The target is the IrrE N-terminal-like domain-containing protein from Butyrivibrio hungatei.

Target sequence: MRDFKVNICGVPHEVVFKDDSFTACETHFGEIKYKECKITLSTGMPPEMEKQTLIHEMVHGFFTHLGYNNLAGDEVLVQSLAQAMAQSFEVKKEL

Starting nanobody, numbered sequentially along the chain: QVQLQESGGGLVQAGGSLRLSCAASGNTDGLEAMGWYRQAPGKEREFVAGIAFGRIKYADSVKGRFTISRDNAKNTVYLQMNSLKPEDTAVYYCAAWDFNTWLWYWGQGTQVTVSS

Backbone model:
């Protein structure tokens, strides 16, 4: 999948892909970098897992931008929401 | 919760072979990535081999000598180690990424010692 942008609370974030899934013991398959307005996703995931992982990072962004830092840090909650949202929504992707 | 149990380590002469096993138990239906890491005394833990989404990767230092495989029915990953060298001496750790919990799980490690 080629690069695109997603909006997180009115702020565009660039989504980029890297092949880095196994080079560190703390690989997360996705990461949001707020200072850079960038989300990095690992290549090689099936489309449904890629979507879940993208939404996972976006939910981090939603909670952070809305001021819910305690919820943003709860990885189990964030992933549970991402799984639920992936079943019901499509991600709006922009150029 | 996921538990990982390694087995198959031991002492072997250089040039020899060992096969490591790692059995996953508990709620394993989210385990889409499994692999092996190792740590020699005084060094950082390093990646050895891994499987995720049907893709296999090896560290350069083990390519051609080690083979990773996975039995999905048993939730078990294997590391066949051939042509062992003294520098392969380390504690070998099984690791798995669970997409349901968003956590890495680790085994307790198994010692591999390769004598010259």
């Amino acid at each position: 999948m080629r690069d695109f942008k997603v909006n997180i609370c009115g702020v565009p974030h660039e989504v980029v892909f890297k092949d880095d899934s196994f080079t560190a013991c703390e690989t997360h398959f996705g990461e949001i970098k707020y200072k850079e307005c960038k989300i990095t996703l690992s290549t090689g995931m099936p489309p449904e897992m890629e979507k879940q992982t993208l939404i996972h990072e976006m939910v981090h962004g939603f909670f952070t931008h809305l001021g819910y830092n305690n919820l943003a840090g709860d990885e189990v909650l964030v992933q549970s929401l991402a799984q639920a949202m992936a079943q019901s929504f499509e991600v709006k992707k922009e150029l | 919760q996921v538990q990982l149990q390694e087995s198959g380590g031991g002492l072997v002469q250089a040039g020899g072979s060992l096969r490591l096993s790692c059995a996953a138990s508990g709620n394993t239906d989210g385990l889409e990535a499994m692999g092996w890491y190792r740590q020699a005394p005084g060094k950082e833990r390093e990646f050895v081999a891994g499987i995720a989404f049907g893709r296999i990767k090896y560290a350069d230092s083990v390519k051609g000598r080690f083979t990773i495989s996975r039995d999905n029915a048993k939730n078990t990953v294997y590391l066949q180690m051939n042509s062992l060298k003294p520098e392969d001496t380390a504690v070998y750790y099984c690791a798995a990424w669970d997409f349901n919990t968003w956590l890495w799980y680790w085994g307790q490690g198994t010692q591999v010692t390769v004598s010259s």

Every structure and outcome here is computed, and none has been confirmed by experiment.

The first candidate puts glycine in place of the binder's Ala33, asparagine in place of Phe53, alanine in place of Arg55 and tyrosine in place of Phe99, and is predicted to bind far more loosely than the start. No reliable pose emerges. Originally, Ala33 and Phe99 lie against the target's Phe29, Phe53 covers its Met45, Pro46 and Met49, and Arg55 rests on its Gly44. Stripping nonpolar surface from this greasy patch is a plausible cost.

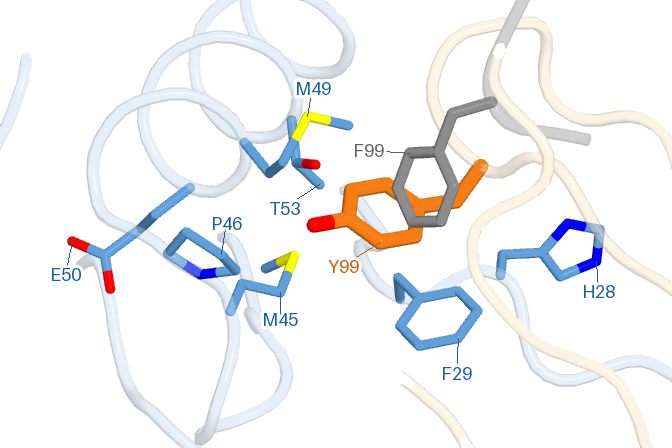
Tyrosine (orange) in place of Phe99 (gray), laid onto the earlier pose near the target's Phe29, Met49 and Thr53 (blue). The close-ups each come from a single predicted structure, whose polar contacts are dashed; the text follows the consensus of the predictions, so the two can differ.

If arginine goes in place of Met34, leucine in place of Phe53, glycine in place of Asn100 and threonine in place of Trp102, predicted binding weakens sharply, with no dependable pose. In the starting CDR3, Asn100 hydrogen-bonds to the target's Gln83, while Trp102 sits against its Thr53, His56, Glu75 and Gln79 and hydrogen-bonds to His56. Threonine is probably too small to span those helical residues.

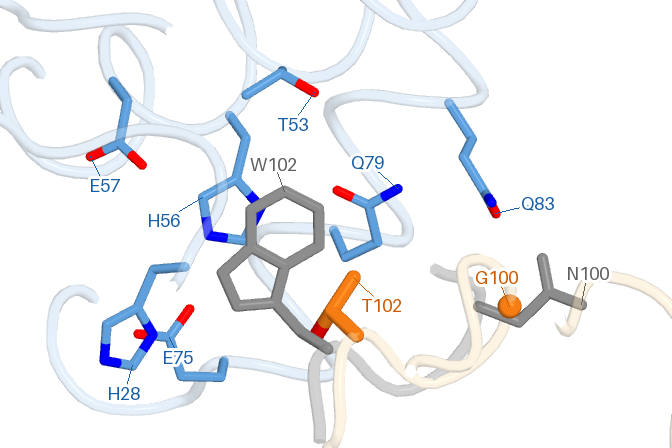
Threonine in place of Trp102 and glycine in place of Asn100, laid onto the earlier pose by the target's His56, Gln79 and Gln83.

Glycine in place of Ile51, isoleucine in place of Arg55, asparagine in place of Trp97 and valine in place of Phe99 together yield a much looser predicted binder, whose placement is uncertain. The swaps remove both CDR3 rings from the target's Phe29, including the one that also meets its His28. Lost aromatic packing may be responsible.

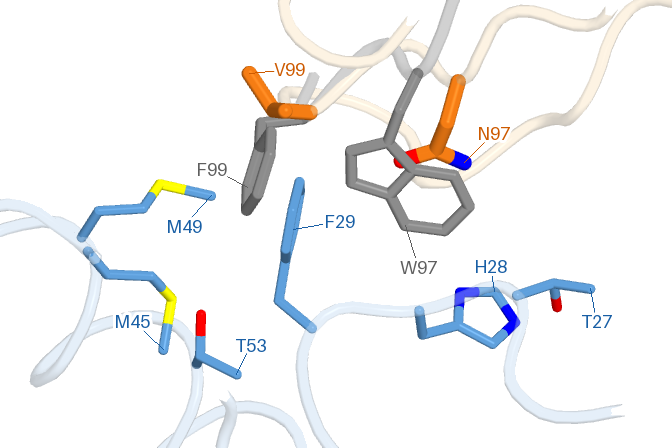
Valine in place of Phe99 and asparagine in place of Trp97, near the target's His28, Phe29 and Met49.

Next come proline in place of Ala52, glutamine in place of Phe53 and glycine in place of Trp102, and modelled binding is far weaker, without a settled pose. Two large rings leave the interface at once. Proline could also distort CDR2 where Ala52 meets the target's Phe22.

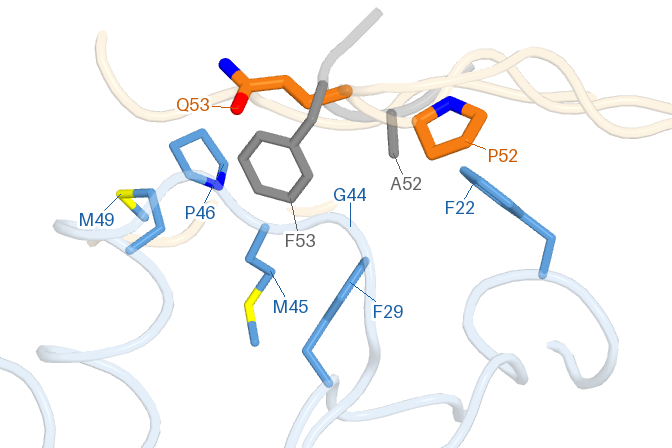
Glutamine in place of Phe53 and proline in place of Ala52, laid onto the earlier pose beside the target's Phe22, Met45 and Met49.

With tyrosine in place of Ala52, lysine in place of Arg55, methionine in place of Phe99 and isoleucine in place of Asn100, binding is expected to drop steeply. There is no trustworthy pose to inspect, but tyrosine may crowd the target's Phe22, and isoleucine's side chain cannot hydrogen-bond to its Gln83.

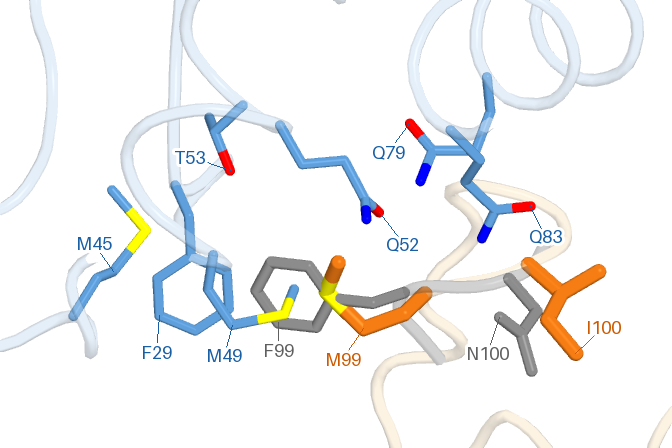
Methionine in place of Phe99 and isoleucine in place of Asn100, near the target's Phe29, Met49 and Gln83.

Tryptophan in place of Ile51, serine in place of Phe99 and leucine in place of Trp102 give a looser predicted binder than the running best. The nanobody docks differently, with neither Trp51 nor Ser99 in steady contact. Leu102 lies against the target's Glu48 and makes a backbone hydrogen bond to its Gln52, which suggests that the lost CDR3 rings help set the original orientation.

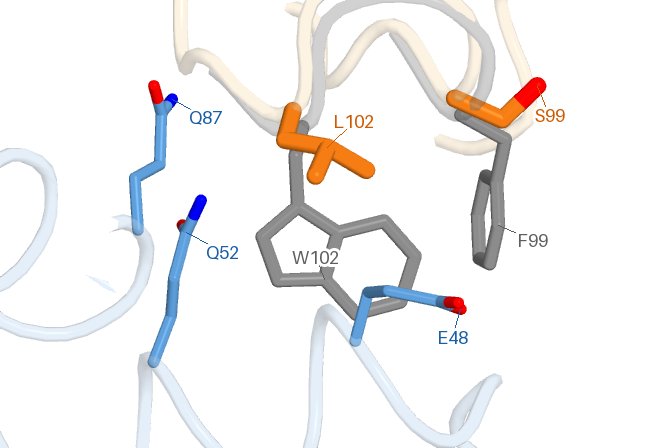
Leucine in place of Trp102 and serine in place of Phe99, with the old binder laid onto the new pose near the target's Glu48 and Gln52.

The next candidate has serine in place of Ala52, isoleucine in place of Lys57 and aspartate in place of Asn100, and its computed binding is much weaker. No convincing pose forms. Lys57 in CDR2 normally makes a salt bridge with the target's Asp19 and leans on its Phe22. Isoleucine could supply the nonpolar contact but not the charge.

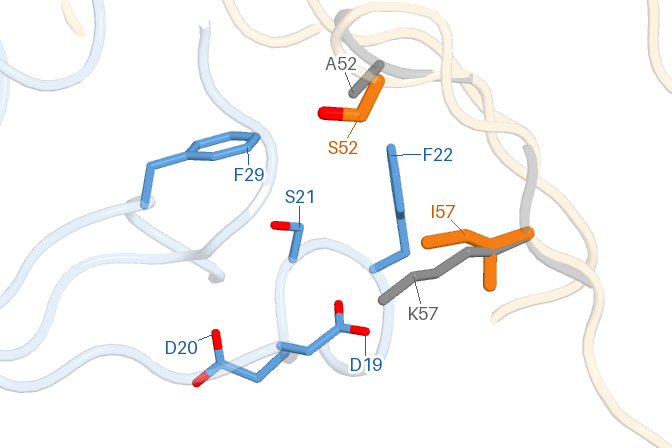
Isoleucine in place of Lys57 and serine in place of Ala52, laid onto the earlier pose by the target's Asp19 and Phe22.

If the binder takes leucine in place of Ile51, phenylalanine in place of Arg55, isoleucine in place of Phe99 and arginine in place of Trp104, predicted binding falls a long way and the pose is unresolved. Trp104 had rested on the target's Cys25, and Phe99 on its Phe29 and Met49. Losing either ring could matter, but the swaps cannot be separated.

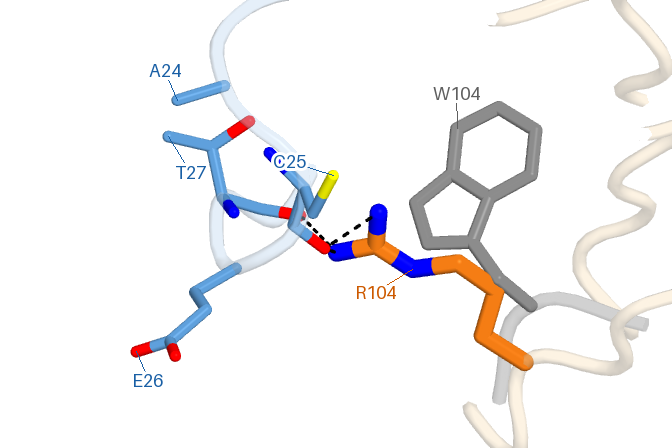
Arginine in place of Trp104, beside the target's Ala24, Cys25, Glu26 and Thr27.

Tyrosine in place of Arg55, tyrosine in place of Phe99, glycine in place of Asn100 and asparagine in place of Thr101 yield a looser binder in the prediction. Tyr55 keeps the contact with the target's Gly44, and Tyr99 gains hydrogen bonds to its Thr53 and Met49 backbone. However, both Tyr99 and Ala33 are now off the target's Phe29, and the hydrogen bonds to its Gln79 and Gln83 are gone. The new polar contacts apparently do not repay those losses.

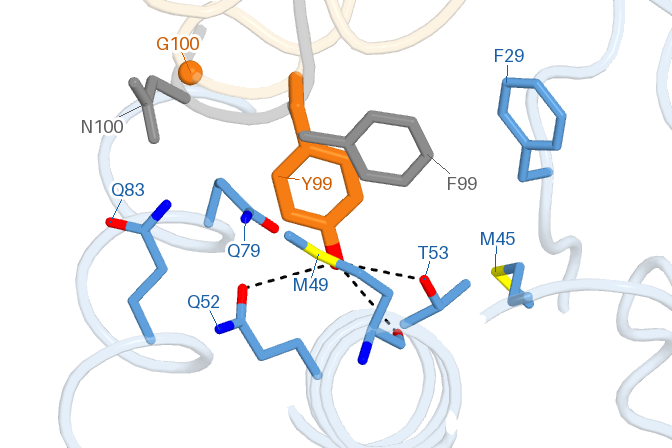
Tyrosine in place of Phe99 and glycine in place of Asn100, near the target's Met49, Thr53 and Gln83.

Now it is tyrosine in place of Glu32, phenylalanine in place of Trp97 and tryptophan in place of Phe99, and the result is predicted to bind more tightly than the running best. Tyr32 reaches the target's Met49, where glutamate had no stable contact, and Phe97 stays on its His28 and Phe29. Trp99 keeps the old contacts while adding the target's Met45 and a hydrogen bond to its Gln52. Lys57 slips off the target's Phe22, but fuller aromatic cover of the methionines may outweigh that. All three swaps carry forward.

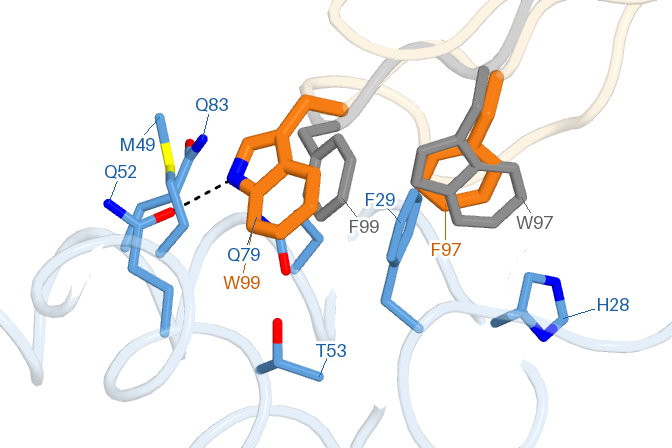
Tryptophan in place of Phe99 and phenylalanine in place of Trp97, near the target's His28, Phe29, Met49 and Gln52.

Adding serine in place of Phe53, aspartate in place of Asn100 and threonine in place of Trp104 weakens predicted binding greatly. Asp100 still hydrogen-bonds to the target's Gln83, so suspicion falls more on the other swaps. Ser53 abandons the patch around the target's Met45, and Thr104 loses tryptophan's hold on its Phe22 and Thr27 backbone. Tyr32 picks up the target's Phe29, but Ala33 and Ala52 leave it.

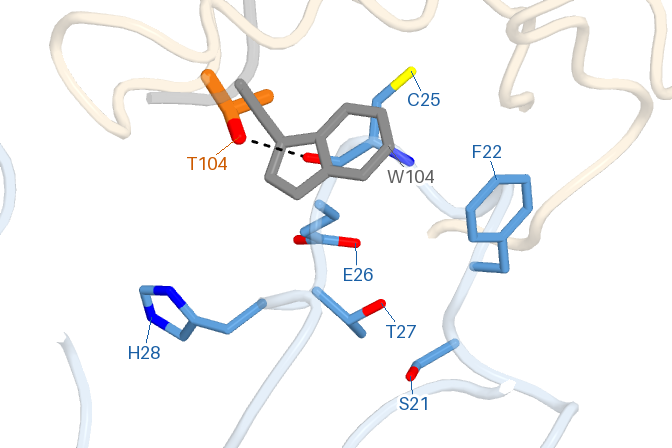
Threonine in place of Trp104, near the target's Phe22, Cys25 and Thr27.

Glycine in place of Ala52, arginine in place of Lys57 and lysine in place of Asn100 make a far looser predicted binder with no clear pose. Glycine removes a methyl group that now touches the target's Phe22 and Phe29. Arginine keeps the charge, but may not copy lysine's grip on both the side chain and backbone of the target's Asp19.

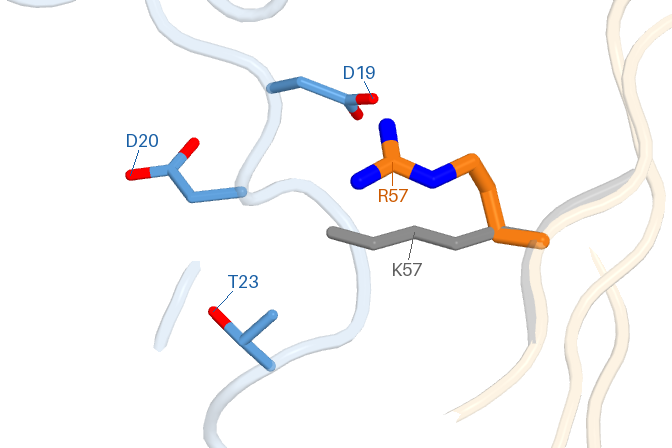
Arginine in place of Lys57, laid onto the earlier pose near the target's Asp19, Asp20 and Thr23.

This candidate combines arginine in place of Lys57, leucine in place of Asn100 and histidine in place of Trp102, and is expected to bind much more loosely. Its docking is uncertain. Histidine is aromatic but probably covers less of the surface around the target's His56, and leucine lacks the amide that bonds to its Gln83.

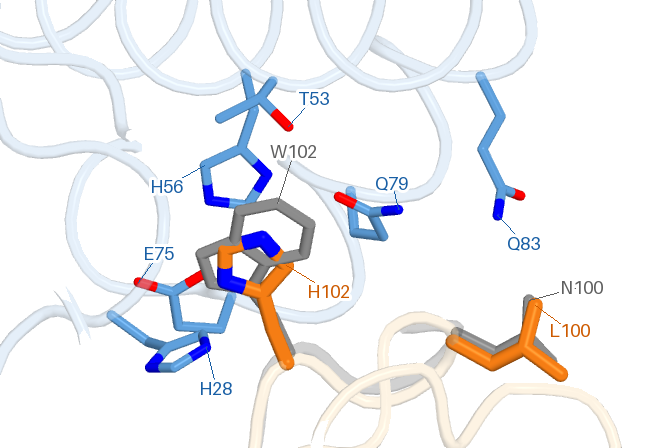
Histidine in place of Trp102 and leucine in place of Asn100, near the target's His56, Gln79 and Gln83.

If phenylalanine goes in place of Ala33, arginine in place of Lys57, leucine in place of Phe97 and isoleucine in place of Trp99, modelled binding is far weaker and no firm pose appears. Three of these positions border the target's Phe29. A bulky ring at 33 may crowd it, while the aliphatic replacements lack the flat faces that lay against it.

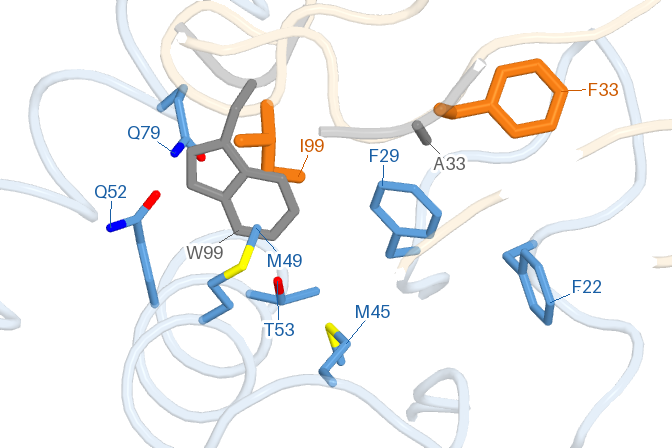
Isoleucine in place of Trp99 and phenylalanine in place of Ala33, near the target's Phe29, Met45 and Met49.

Proline in place of Ile56, phenylalanine in place of Trp99, arginine in place of Leu103 and leucine in place of Trp104 yield a tighter predicted binder than the running best. Positions 56 and 103 have no steady target contact before or after. Phe99 gives up the target's Met45 and Gln52 but keeps its Phe29, Met49 and Gln79. Leu104 rests on the target's Glu26 instead of its Phe22 and Thr27. Elsewhere, framework Tyr37 gains hydrogen bonds to the target's Thr27 and Glu26 backbone, and Lys57 regains its Phe22, though Phe53 leaves its Phe29. The smaller residue at 104 may let this target loop settle against the framework, but that swap is not tested alone. All four carry forward.

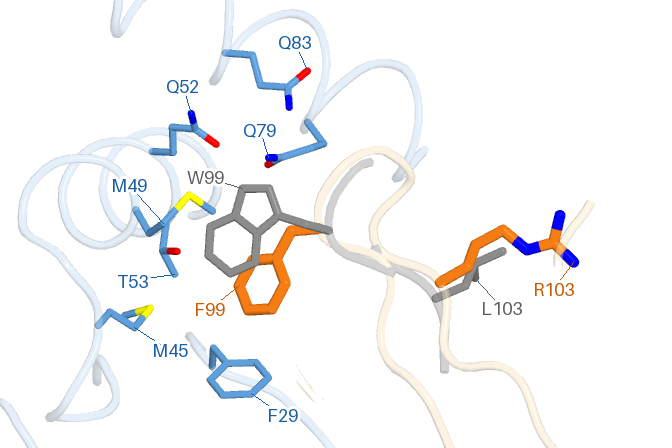
Phenylalanine in place of Trp99 and arginine in place of Leu103, with the target's Phe29, Met49 and Gln79.

With glutamate in place of Tyr32, asparagine in place of Lys57 and glutamine in place of Asn100, computed binding is far looser. Glu32 lets go of the target's Met49, Asn57 loses the salt bridge to its Asp19, and Gln100 only grazes its Gln79 and Gln83. Tyr37 also loses its hydrogen bonds to the target's Glu26 and Thr27. Some new packing on the target's Phe22 and Thr23 seems a poor exchange.

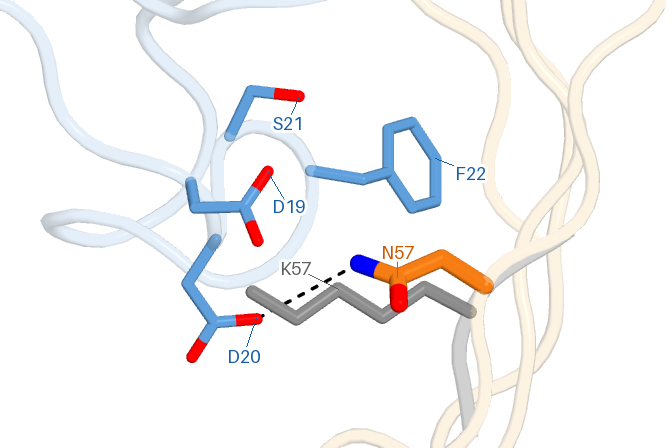
Asparagine in place of Lys57, near the target's Asp19, Asp20 and Phe22.

Introducing arginine in place of Tyr32, leucine in place of Ile51 and tyrosine in place of Phe97 is predicted to weaken binding markedly. Arg32 fails to hold the target's Met49, and Leu51 just brushes its Phe22, as isoleucine did. Tyr97 stays on the target's Phe29 and trades its Thr27 for packing and a hydrogen bond with its His28, while Arg55 gains a salt bridge to its Asp19. The lost ring on methionine may contribute, but the contacts do not fully explain so large a drop.

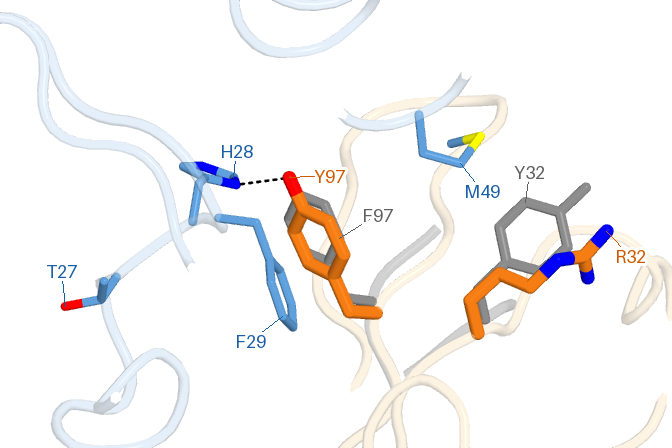
Tyrosine in place of Phe97 and arginine in place of Tyr32, near the target's His28, Phe29 and Met49.

The best design overall differs from the start by Tyr32, Pro56, Phe97, Arg103 and Leu104. It is predicted to bind far better than the start, with moderate confidence in the interface.

Final sequence: QVQLQESGGGLVQAGGSLRLSCAASGNTDGLYAMGWYRQAPGKEREFVAGIAFGRPKYADSVKGRFTISRDNAKNTVYLQMNSLKPEDTAVYYCAAFDFNTWRLYWGQGTQVTVSS

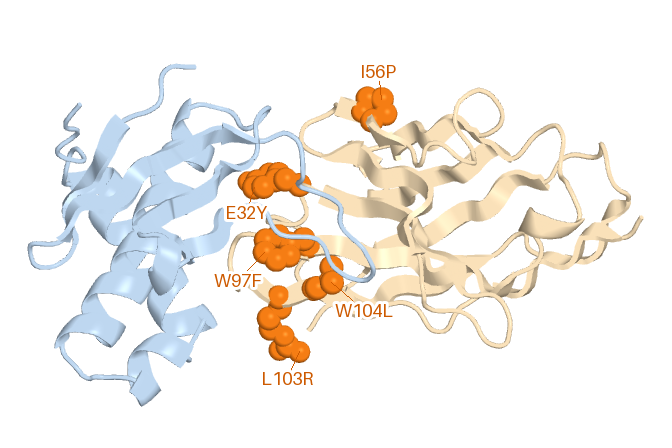
The final complex, with the target pale blue, the binder pale orange and the side chains that differ from the start as orange spheres.

The predictions favor aromatic cover of the target's Phe29, Met45, Pro46 and Met49, supplied by the binder's Tyr32, Phe53, Phe97 and Phe99, with tryptophan also workable at 99. They favor small alanines at 33 and 52 beside the target's phenylalanines. Around that core, they favor Lys57 pairing with the target's Asp19, Asn100 bonding to its Gln83, and the broad ring of Trp102 against its His56 and neighboring helical residues. Leu104 and framework Tyr37 suit the target's loop around Glu26.

Since swaps always come in groups, the warnings are patterns and not proof about single residues. The predictions disfavor candidates that remove the ring at 53, 97, 99 or 102, replace Lys57 or Asn100 even with close relatives, or trade Tyr32 for a charged residue. They also give no support to adding a hydrogen bond at the expense of nonpolar packing.